# Binder substitutions against a Sulfurovum kinase family protein

The target is a choline/ethanolamine kinase family protein from Sulfurovum sp.

Target sequence: MIDQLHKHPFFEEKHITSWGPVETQGFCNENYLVIADQKKYIVRKFLRIDIDRNFEYYVHTLAFNEGITSELLAFDADNGMSISEFLEGVHKDKCTKNDFILLADTLRKVHSIKIETKPINIEIKNQSVEVKKAWQVITQYDRELVLCHNDLNPKNILFSDAVKFIDWEYAGVNDRYFDLACVCVEFKLKPIEEQYFLESYFQSKKSNEDKLRAYKLLYKELYKEWFLNNKTQE

Starting minibinder sequence: MKRLSLEEFLREVKGSKRKRAREVYERYEPLNEGRFKEVEVSFEIDEYGMYVAKIKVTTKDGEVYRITEPIRD

Predicted structure:
Amino acid sequence: MIDQLHKHPFFEEKHITSWGPVETQGFCNENYLVIADQKKYIVRKFLRIDIDRNFEYYVHTLAFNEGITSELLAFDADNGMSISEFLEGVHKDKCTKNDFILLADTLRKVHSIKIETKPINIEIKNQSVEVKKAWQVITQYDRELVLCHNDLNPKNILFSDAVKFIDWEYAGVNDRYFDLACVCVEFKLKPIEEQYFLESYFQSKKSNEDKLRAYKLLYKELYKEWFLNNKTQE
Amino acid sequence: MKRLSLEEFLREVKGSKRKRAREVYERYEPLNEGRFKEVEVSFEIDEYGMYVAKIKVTTKDGEVYRITEPIRD
């Protein structure tokens, strides 16, 4: 990794004084904190080759324009890396009421980004009765297609004076309830916490509890299948 | 997609995009005199309608880097 940093033209005129892995690594990327000329950078090394990195860079840039993520400074598909600004903040396992307000605000901004692309296709190999019922419930309601992050686990969410999201590799057009379900499941929200979060997100509008419950079940199943497929890489 | 020189791109954009484009060009173009065999800096409006700099760097060892930097307001 260090040899790759020193060789990369982005850093050629910069003096790197420190580098190291970020404490909260994911399974699909390696992230490094790099300090050069007293500026902090996140260098992300892509581990997956099946991601459309041009689309990811596009979404990342749109999200930055909305103030909800890091500035993407350089993207290098051939060497499988990106370079972005460092964002101050902490990852949280538990949210306060104010945290839910901030999280909901950021999520509404993501969901308001206009983008014209085909919705993602959610494929779940497990065809249990529960999965089939969840799909039946979902198809009773209109699709609420928006740009979704699709991977809102705590490691991708930074809390400070605001909430910002990172890691846009799974982003795409999807039903907003998929992102809502992801937050509810990943943070293991209790019923009262879920209520605060949904009220913050929908504000004066009423949430669809049946739809949310169905998406939570699908997300849990999709995560299991994803996790098993990617754990075999270790 | 139409590949533009810096001068051509500056005629297509205004304000902070002009400053950003010059900054990117000035960061990479001088590298032609370093350890790199060839550095090309061009600009385009990509398939998503975004203004970007495209940088191709070839090292003396034959390595090739293809870097995209957004040109934002």
């Amino acid at each position: 990794m260090i040899d790759q940093l020193h060789k990369h033209p982005f850093f050629e005129e910069k003096h790197i004084t420190s580098w190291g892995p970020v404490e909260t690594q994911g399974f699909c990327n390696e992230n490094y904190l790099v300090i050069a000329d007293q500026k902090k950078y996140i260098v992300r090394k892509f581990l997956r080759i099946d991601i459309d990195r041009n689309f990811e860079y596009y979404v990342h840039t749109l999200a930055f324009n909305e103030g909800i993520t890091s500035e993407l400074l350089a993207f290098d598909a051939d060497n499988g890396m990106s370079i972005s600004e460092f964002l101050e903040g902490v990852h949280k396992d538990k949210c306060t009421k104010n945290d839910f307000i901030l999280l909901a605000d950021t999520l509404r901004k993501v969901h308001s980004i206009k983008i014209e692309t085909k919705p993602i296709n959610i494929e779940i190999k497990n065809q249990s009765v529960e999965v089939k019922k969840a799909w039946q419930v979902i198809t009773q309601y209109d699709r609420e297609l928006v740009l979704c992050h699709n991977d809102l686990n705590p490691k991708n969410i930074l809390f400070s004076d605001a909430v910002k999201f990172i890691d846009w590799e799974y982003a795409g057009v999807n039903d907003r309830y998929f992102d809502l379900a992801c937050v509810c499941v990943e943070f293991k929200l209790k019923p009262i916490e879920e209520q605060y979060f949904l009220e913050s997100y929908f504000q004066s509008k009423k949430s669809n509890e049946d739809k949310l419950r169905a998406y939570k079940l699908l997300y849990k199943e999709l995560y299991k299948e994803w996790f098993l497929n990617n754990k075999t890489q270790e | 997609m139409k590949r533009l020189s810096l001068e051509e791109f500056l005629r297509e954009v205004k304000g902070s995009k002009r400053k950003r484009a010059r900054e990117v060009y000035e960061r990479y173009e001088p590298l032609n005199e370093g350890r790199f065999k060839e550095v090309e800096v061009s600009f385009e409006i990509d398939e998503y309608g975004m203004y970007v700099a495209k940088i191709k760097v070839t090292t003396k060892d034959g390595e090739v880097y293809r870097i995209t930097e957004p040109i934002r307001d």

All structures and binding effects here are computed, and confirming them would take experiments.

## The third strand and second helix

Round 1. On the binder's third strand, Arg66 lies against target Asp78 and forms a salt bridge with it. Is binding lost with Arg66Lys?

Prediction: No, it is preserved. Lysine keeps the salt bridge, suggesting that either positive side chain serves. The template, meaning the best design so far, remains the starting sequence.

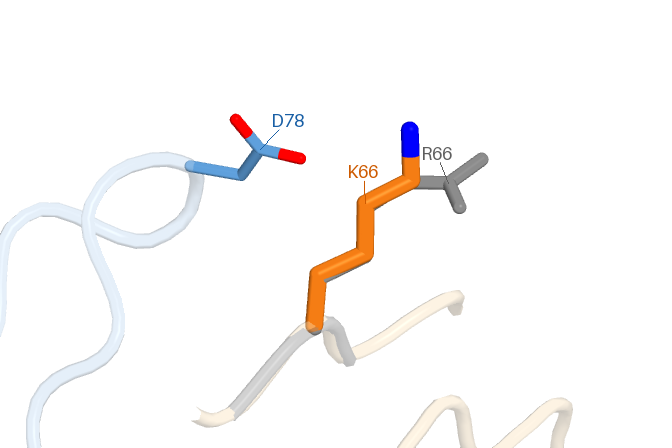
Arg66Lys beside target Asp78, with the old side chain gray, the new one orange and the target blue. In every panel, a dashed line is a polar contact in that particular model; the text goes by what most predictions agree on, which may be fewer bonds.

Round 2. Neither Pro30 in the binder's second helix nor Glu44 in its first strand touches the target consistently. Assume Pro30Ser and Glu44Met are introduced. Is binding predicted to drop?

Prediction: No, it is predicted to rise, and both substitutions enter the template. Ser30 hydrogen-bonds to target Glu13, while Met44 makes no lasting contact. The new bond or removing a helical proline may help, but neither substitution can be credited alone.

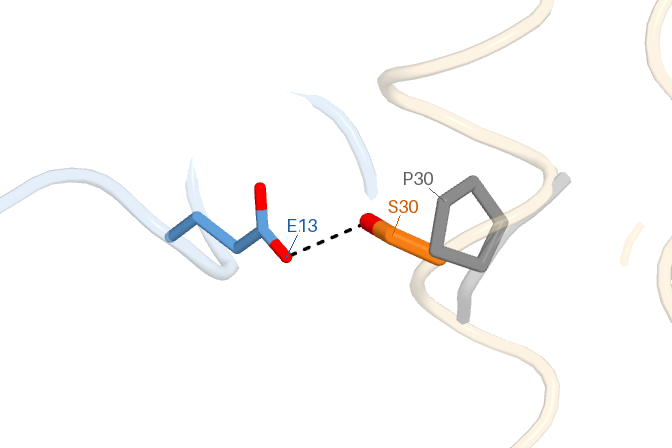
Pro30Ser beside target Glu13.

Round 3. Binder Glu33, also in the second helix, has no regular target partner. Should you expect Glu33Gly to leave binding intact, or change it?

Prediction: It should stay intact, and the template is unchanged. Glycine also makes no steady contact, which probably explains the tolerance, although binder Glu69 stops touching target Phe10.

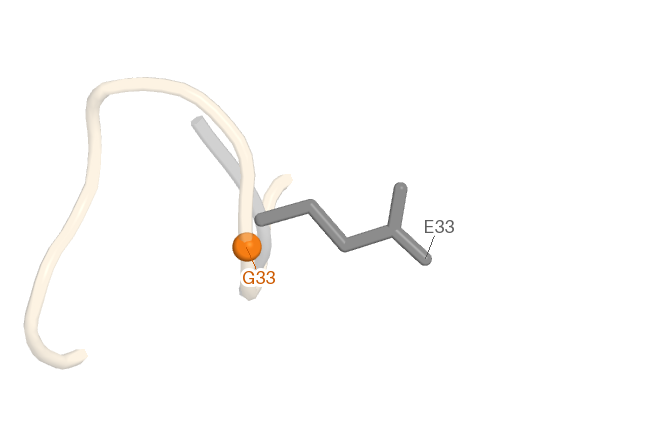
Glu33Gly, with no target residue near enough to draw.

Round 4. Binder Arg27, in the helix, grazes target Phe10 and Glu13. Binder Arg72, in a loop, rests on target Phe64, salt-bridges Glu71 and hydrogen-bonds to Leu72's backbone. Does the variant with Arg27Ile and Arg72Gln retain, exceed or fall short of the template's binding?

Prediction: It retains it, and neither substitution is kept. Ile27 has no steady contact, and Gln72 lies against target Thr61. The arginine contacts seem dispensable here, unless the substitutions offset each other.

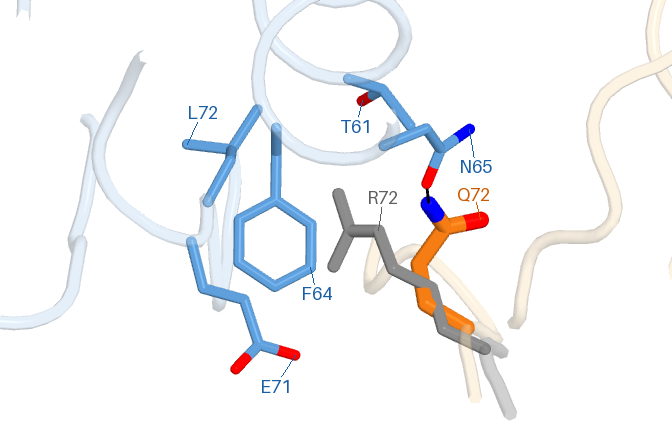
Arg72Gln with target Thr61, Phe64, Asn65, Glu71 and Leu72.

Round 5. Pro70, on the binder's third strand, sits against target Tyr57. Is binding lost with Pro70Lys?

Prediction: Yes, modelled binding declines sharply, so proline stays. Lys70 touches target Thr61, hydrogen-bonds to Asn65 and makes a backbone hydrogen bond to Tyr57. However, binder Glu69 loses target Phe10, and binder Arg72 loses its bond to target Leu72. Proline's rigid ring may position this segment in a way the new bonds cannot replace.

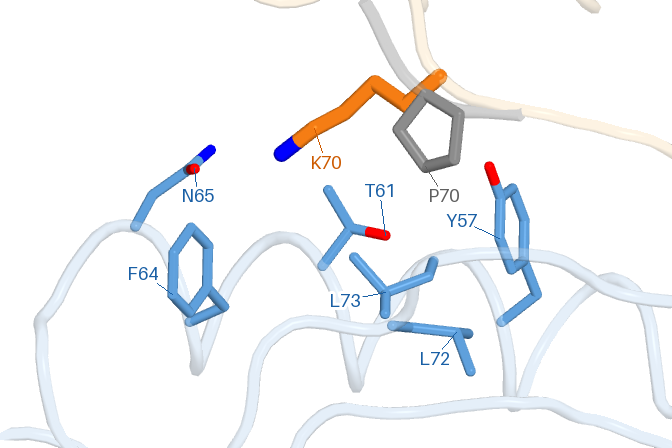
Pro70Lys with target Tyr57, Thr61, Phe64, Asn65, Leu72 and Leu73.

## Around the target's N-terminal segment

Round 6. Binder Glu63, on the third strand, only brushes target Lys7. Suppose Glu63Lys is introduced. Is binding predicted to drop?

Prediction: No, it is predicted to stay level, and the template keeps glutamate. Lys63 hydrogen-bonds to target Asn79. Tolerance of the reversal suggests that charge matters little here.

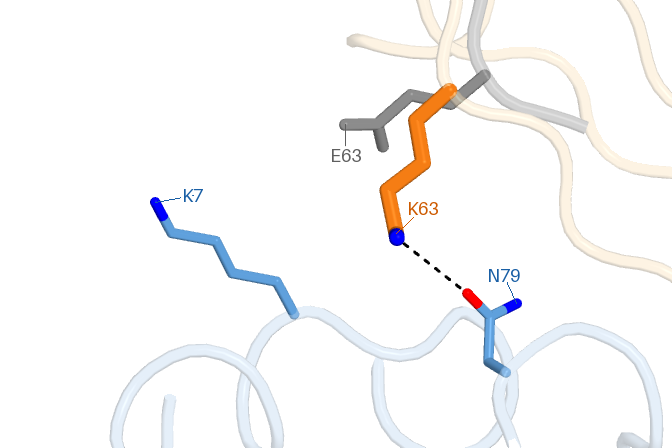
Glu63Lys with target Lys7 and Asn79.

Round 7. Binder Ser30 hydrogen-bonds to target Glu13, while Tyr65 on the binder's third strand covers target His8, Pro9 and Asn79. Should you expect Ser30Thr with Tyr65Val to leave binding intact, or change it?

Prediction: Expect a change for the worse, and both are discarded. Thr30 scarcely reaches target Glu13, and Val65 only skims target His8, Asp76, Asp78 and Asn79. Binder Arg35 and Arg66 add contacts with target Glu12 and Asp78, respectively. Losing the broad aromatic ring is a plausible cause, but threonine may contribute.

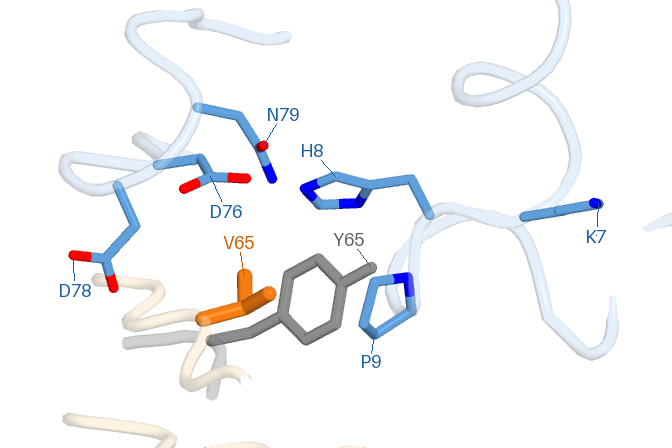
Tyr65Val with target Lys7, His8, Pro9, Asp76, Asp78 and Asn79.

Round 8. Leu31, in the binder's second helix, nestles against target Pro9, Glu12 and Glu13. Does Leu31Trp retain, exceed or fall short of the template's binding?

Prediction: It falls far short, and leucine stays. The variant cannot be placed reliably on the target, so its contacts are unknown. Tryptophan may be too bulky for this spot.

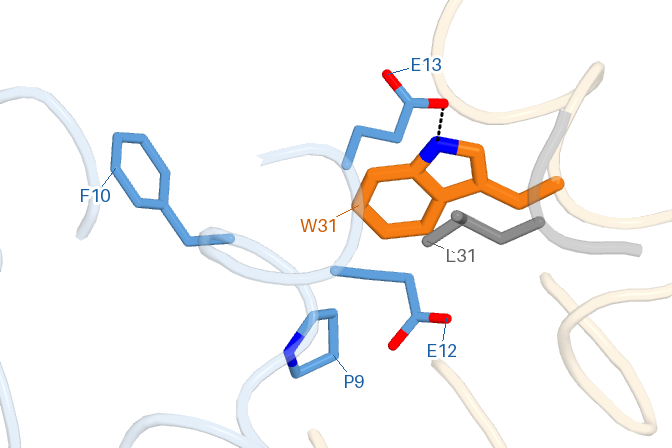
Leu31Trp with target Pro9, Phe10, Glu12 and Glu13.

Round 9. Binder Glu69, on the third strand, contacts target Phe10 and Ala74. Is binding lost with Glu69Val?

Prediction: No, computed binding improves, and valine joins the template. Val69 only grazes target Leu73, but binder Arg27 gains hydrogen bonds to the target backbone at Phe10 and Glu12, as does binder Arg35 at His6. Binder Ser30 loses its bond to target Glu13, and binder Arg66 and Pro70 lose packing against target Asp78 and Tyr57, respectively. A small, strand-favoring side chain may suit these nonpolar surroundings better than a charge, letting the binder settle differently.

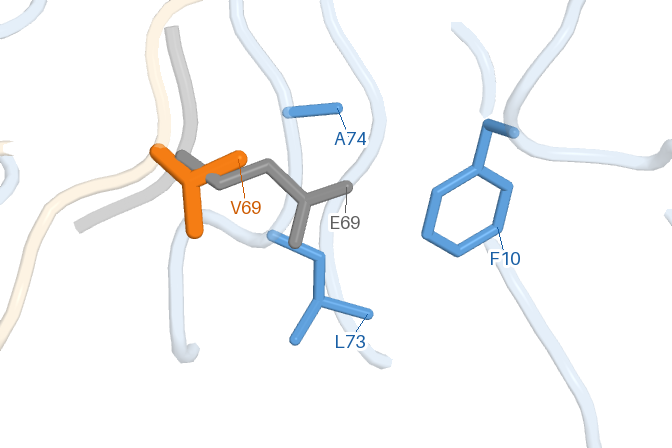
Glu69Val with target Phe10, Leu73 and Ala74.

Round 10. Binder Tyr65 still lies across target His8, Pro9 and Asn79. Assume Tyr65Arg is introduced alone. Is binding predicted to drop?

Prediction: Yes, it is predicted to drop steeply, so tyrosine remains. Arg65 instead leans on target Lys7 and hydrogen-bonds to its backbone, while binder Arg35 loses its own bond there, among other shifts. As with valine, the likely problem is the missing ring against target His8 and Pro9.

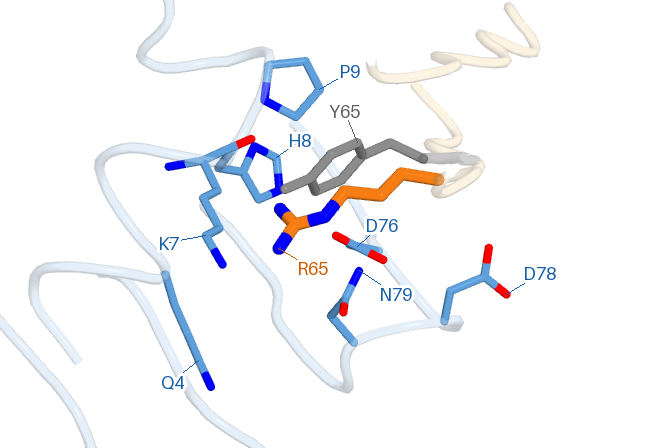
Tyr65Arg with target Gln4, Lys7, His8, Pro9, Asp76, Asp78 and Asn79.

## The target's Tyr57 region and glutamate-bearing loops

Round 11. Arg20, in the binder's second helix, forms a salt bridge with target Glu71. Should you expect Arg20Lys to leave binding intact, or change it?

Prediction: It should remain intact, and the template keeps arginine. Lysine preserves the bridge, so a positive charge seems sufficient. Binder Pro70 and Arg72 pick up contacts with target Tyr57 and Asn65, respectively, without evident benefit.

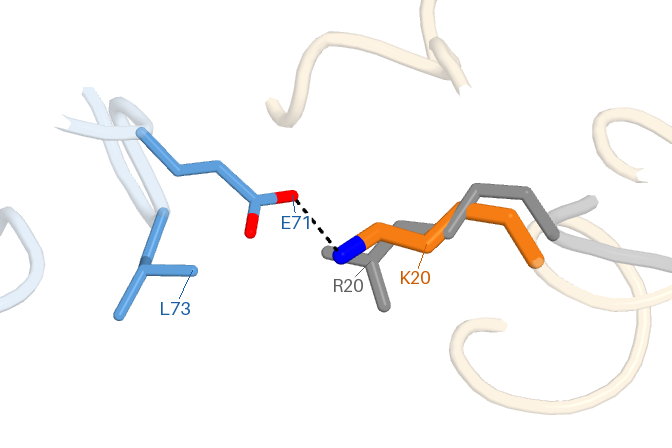
Arg20Lys with target Glu71 and Leu73.

Round 12. Val52, on the binder's second strand, lightly touches target Tyr57. Does Val52Ile retain, exceed or fall short of the template's binding?

Prediction: It retains it and is not adopted. Isoleucine touches that tyrosine just as lightly, so its extra carbon apparently adds little. Elsewhere, binder Leu31 loses contact with target Glu13.

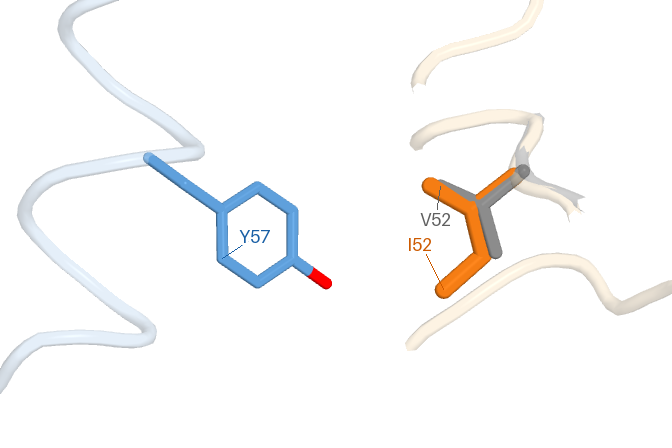
Val52Ile beside target Tyr57.

Round 13. Binder Leu31 rests against target Glu12 and Glu13 in the template. Is binding lost with Leu31Asn?

Prediction: Yes, expected binding declines greatly, and leucine is kept. Asn31 makes no steady contact. Binder Arg27 loses its bond to the target backbone at Glu12, as does binder Arg35 at His6 and Lys7, despite new packing elsewhere. Together with tryptophan, this suggests a need for a medium-sized nonpolar side chain.

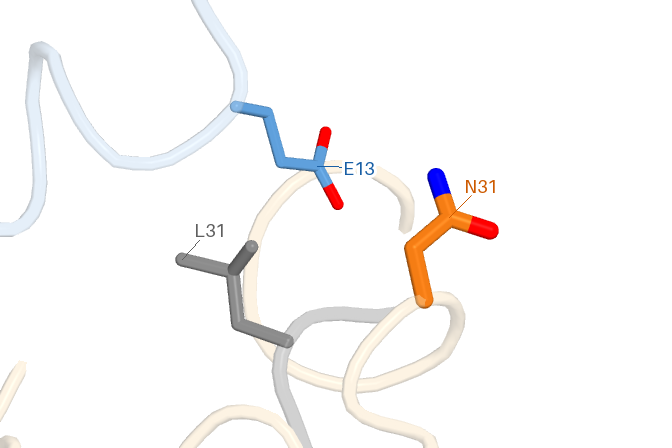
Leu31Asn near target Glu13, with the old binder overlaid on the new pose.

Round 14. Binder Val69 just reaches target Leu73. Suppose Val69Leu is introduced. Is binding predicted to drop?

Prediction: Yes, by a wide margin, so valine stays. Leu69 presses more fully on target Leu73, and binder Pro70 regains target Tyr57, but binder Asp46 loses its hydrogen bond to that tyrosine. Being nonpolar is apparently not enough: leucine's length may displace the strand.

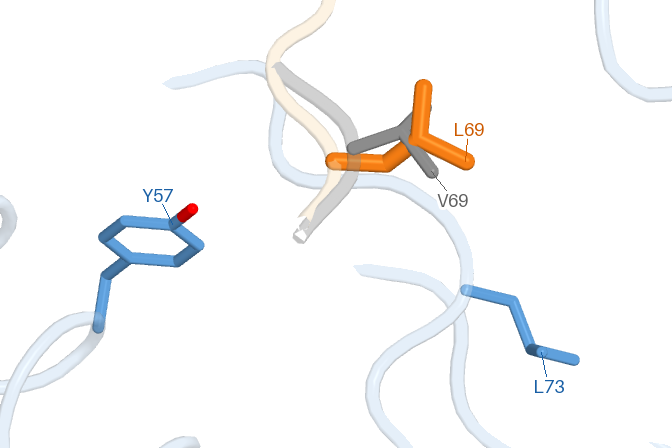
Val69Leu with target Tyr57 and Leu73.

Round 15. Binder Arg72 lies against target Phe64 and Glu71, forming a salt bridge with the latter. Should you expect Arg72His to leave binding intact, or change it?

Prediction: Expect a change for the better, and histidine enters the template. His72 gives up the bridge, but fits against target Thr61, Phe64 and Glu71 and hydrogen-bonds to Asn65. A compact polar ring may combine packing and bonding here better than flexible arginine or glutamine, though glutamine appears only in a paired substitution.

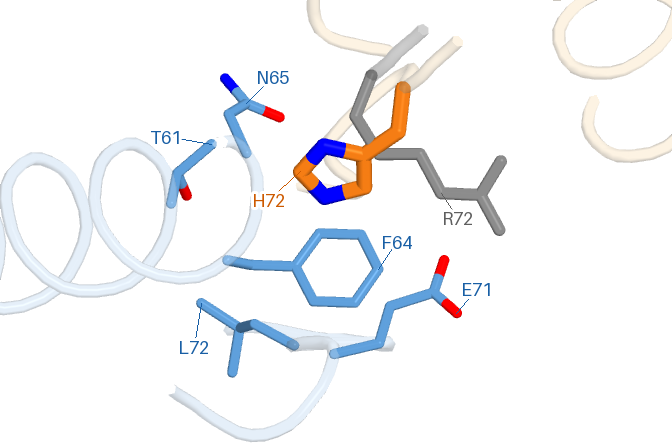
Arg72His with target Thr61, Phe64, Asn65, Glu71 and Leu72.

## The whole interface

The best design carries Pro30Ser, Glu44Met, Glu69Val and Arg72His. It is predicted to bind far better than the starting design, with a confidently modelled interface.

Final sequence: MKRLSLEEFLREVKGSKRKRAREVYERYESLNEGRFKEVEVSFMIDEYGMYVAKIKVTTKDGEVYRITVPIHD

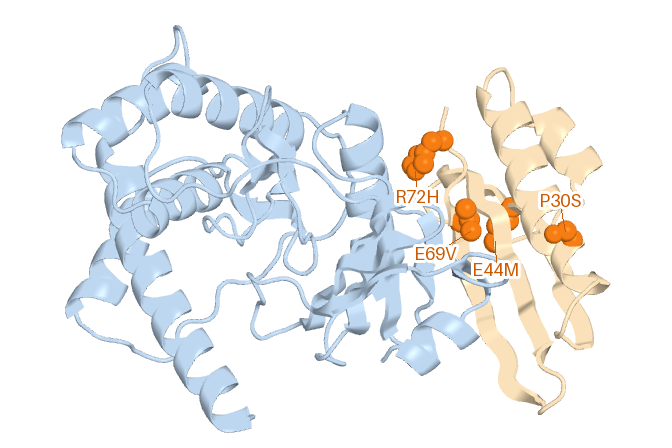
The final complex, with the target pale blue, the binder pale orange and side chains that differ from the start as orange spheres.

The predictions favor a binder that covers the target from His8 to Glu13 with an aromatic Tyr65 and a medium-sized, nonpolar Leu31, while its Arg27 and Arg35 bond to the target backbone. Binder Thr68 pairs backbones with target Phe75, and binder Tyr48 and Met50 lie against the target helix around Tyr58, although these binder positions are untested.

Further along the binder, the predictions favor a small branched valine at 69, proline at 70 and histidine at 72. They tolerate lysine at 20, 63 and 66, but argue against tryptophan or asparagine at 31, losing the ring at 65, leucine at 69 and lysine at 70.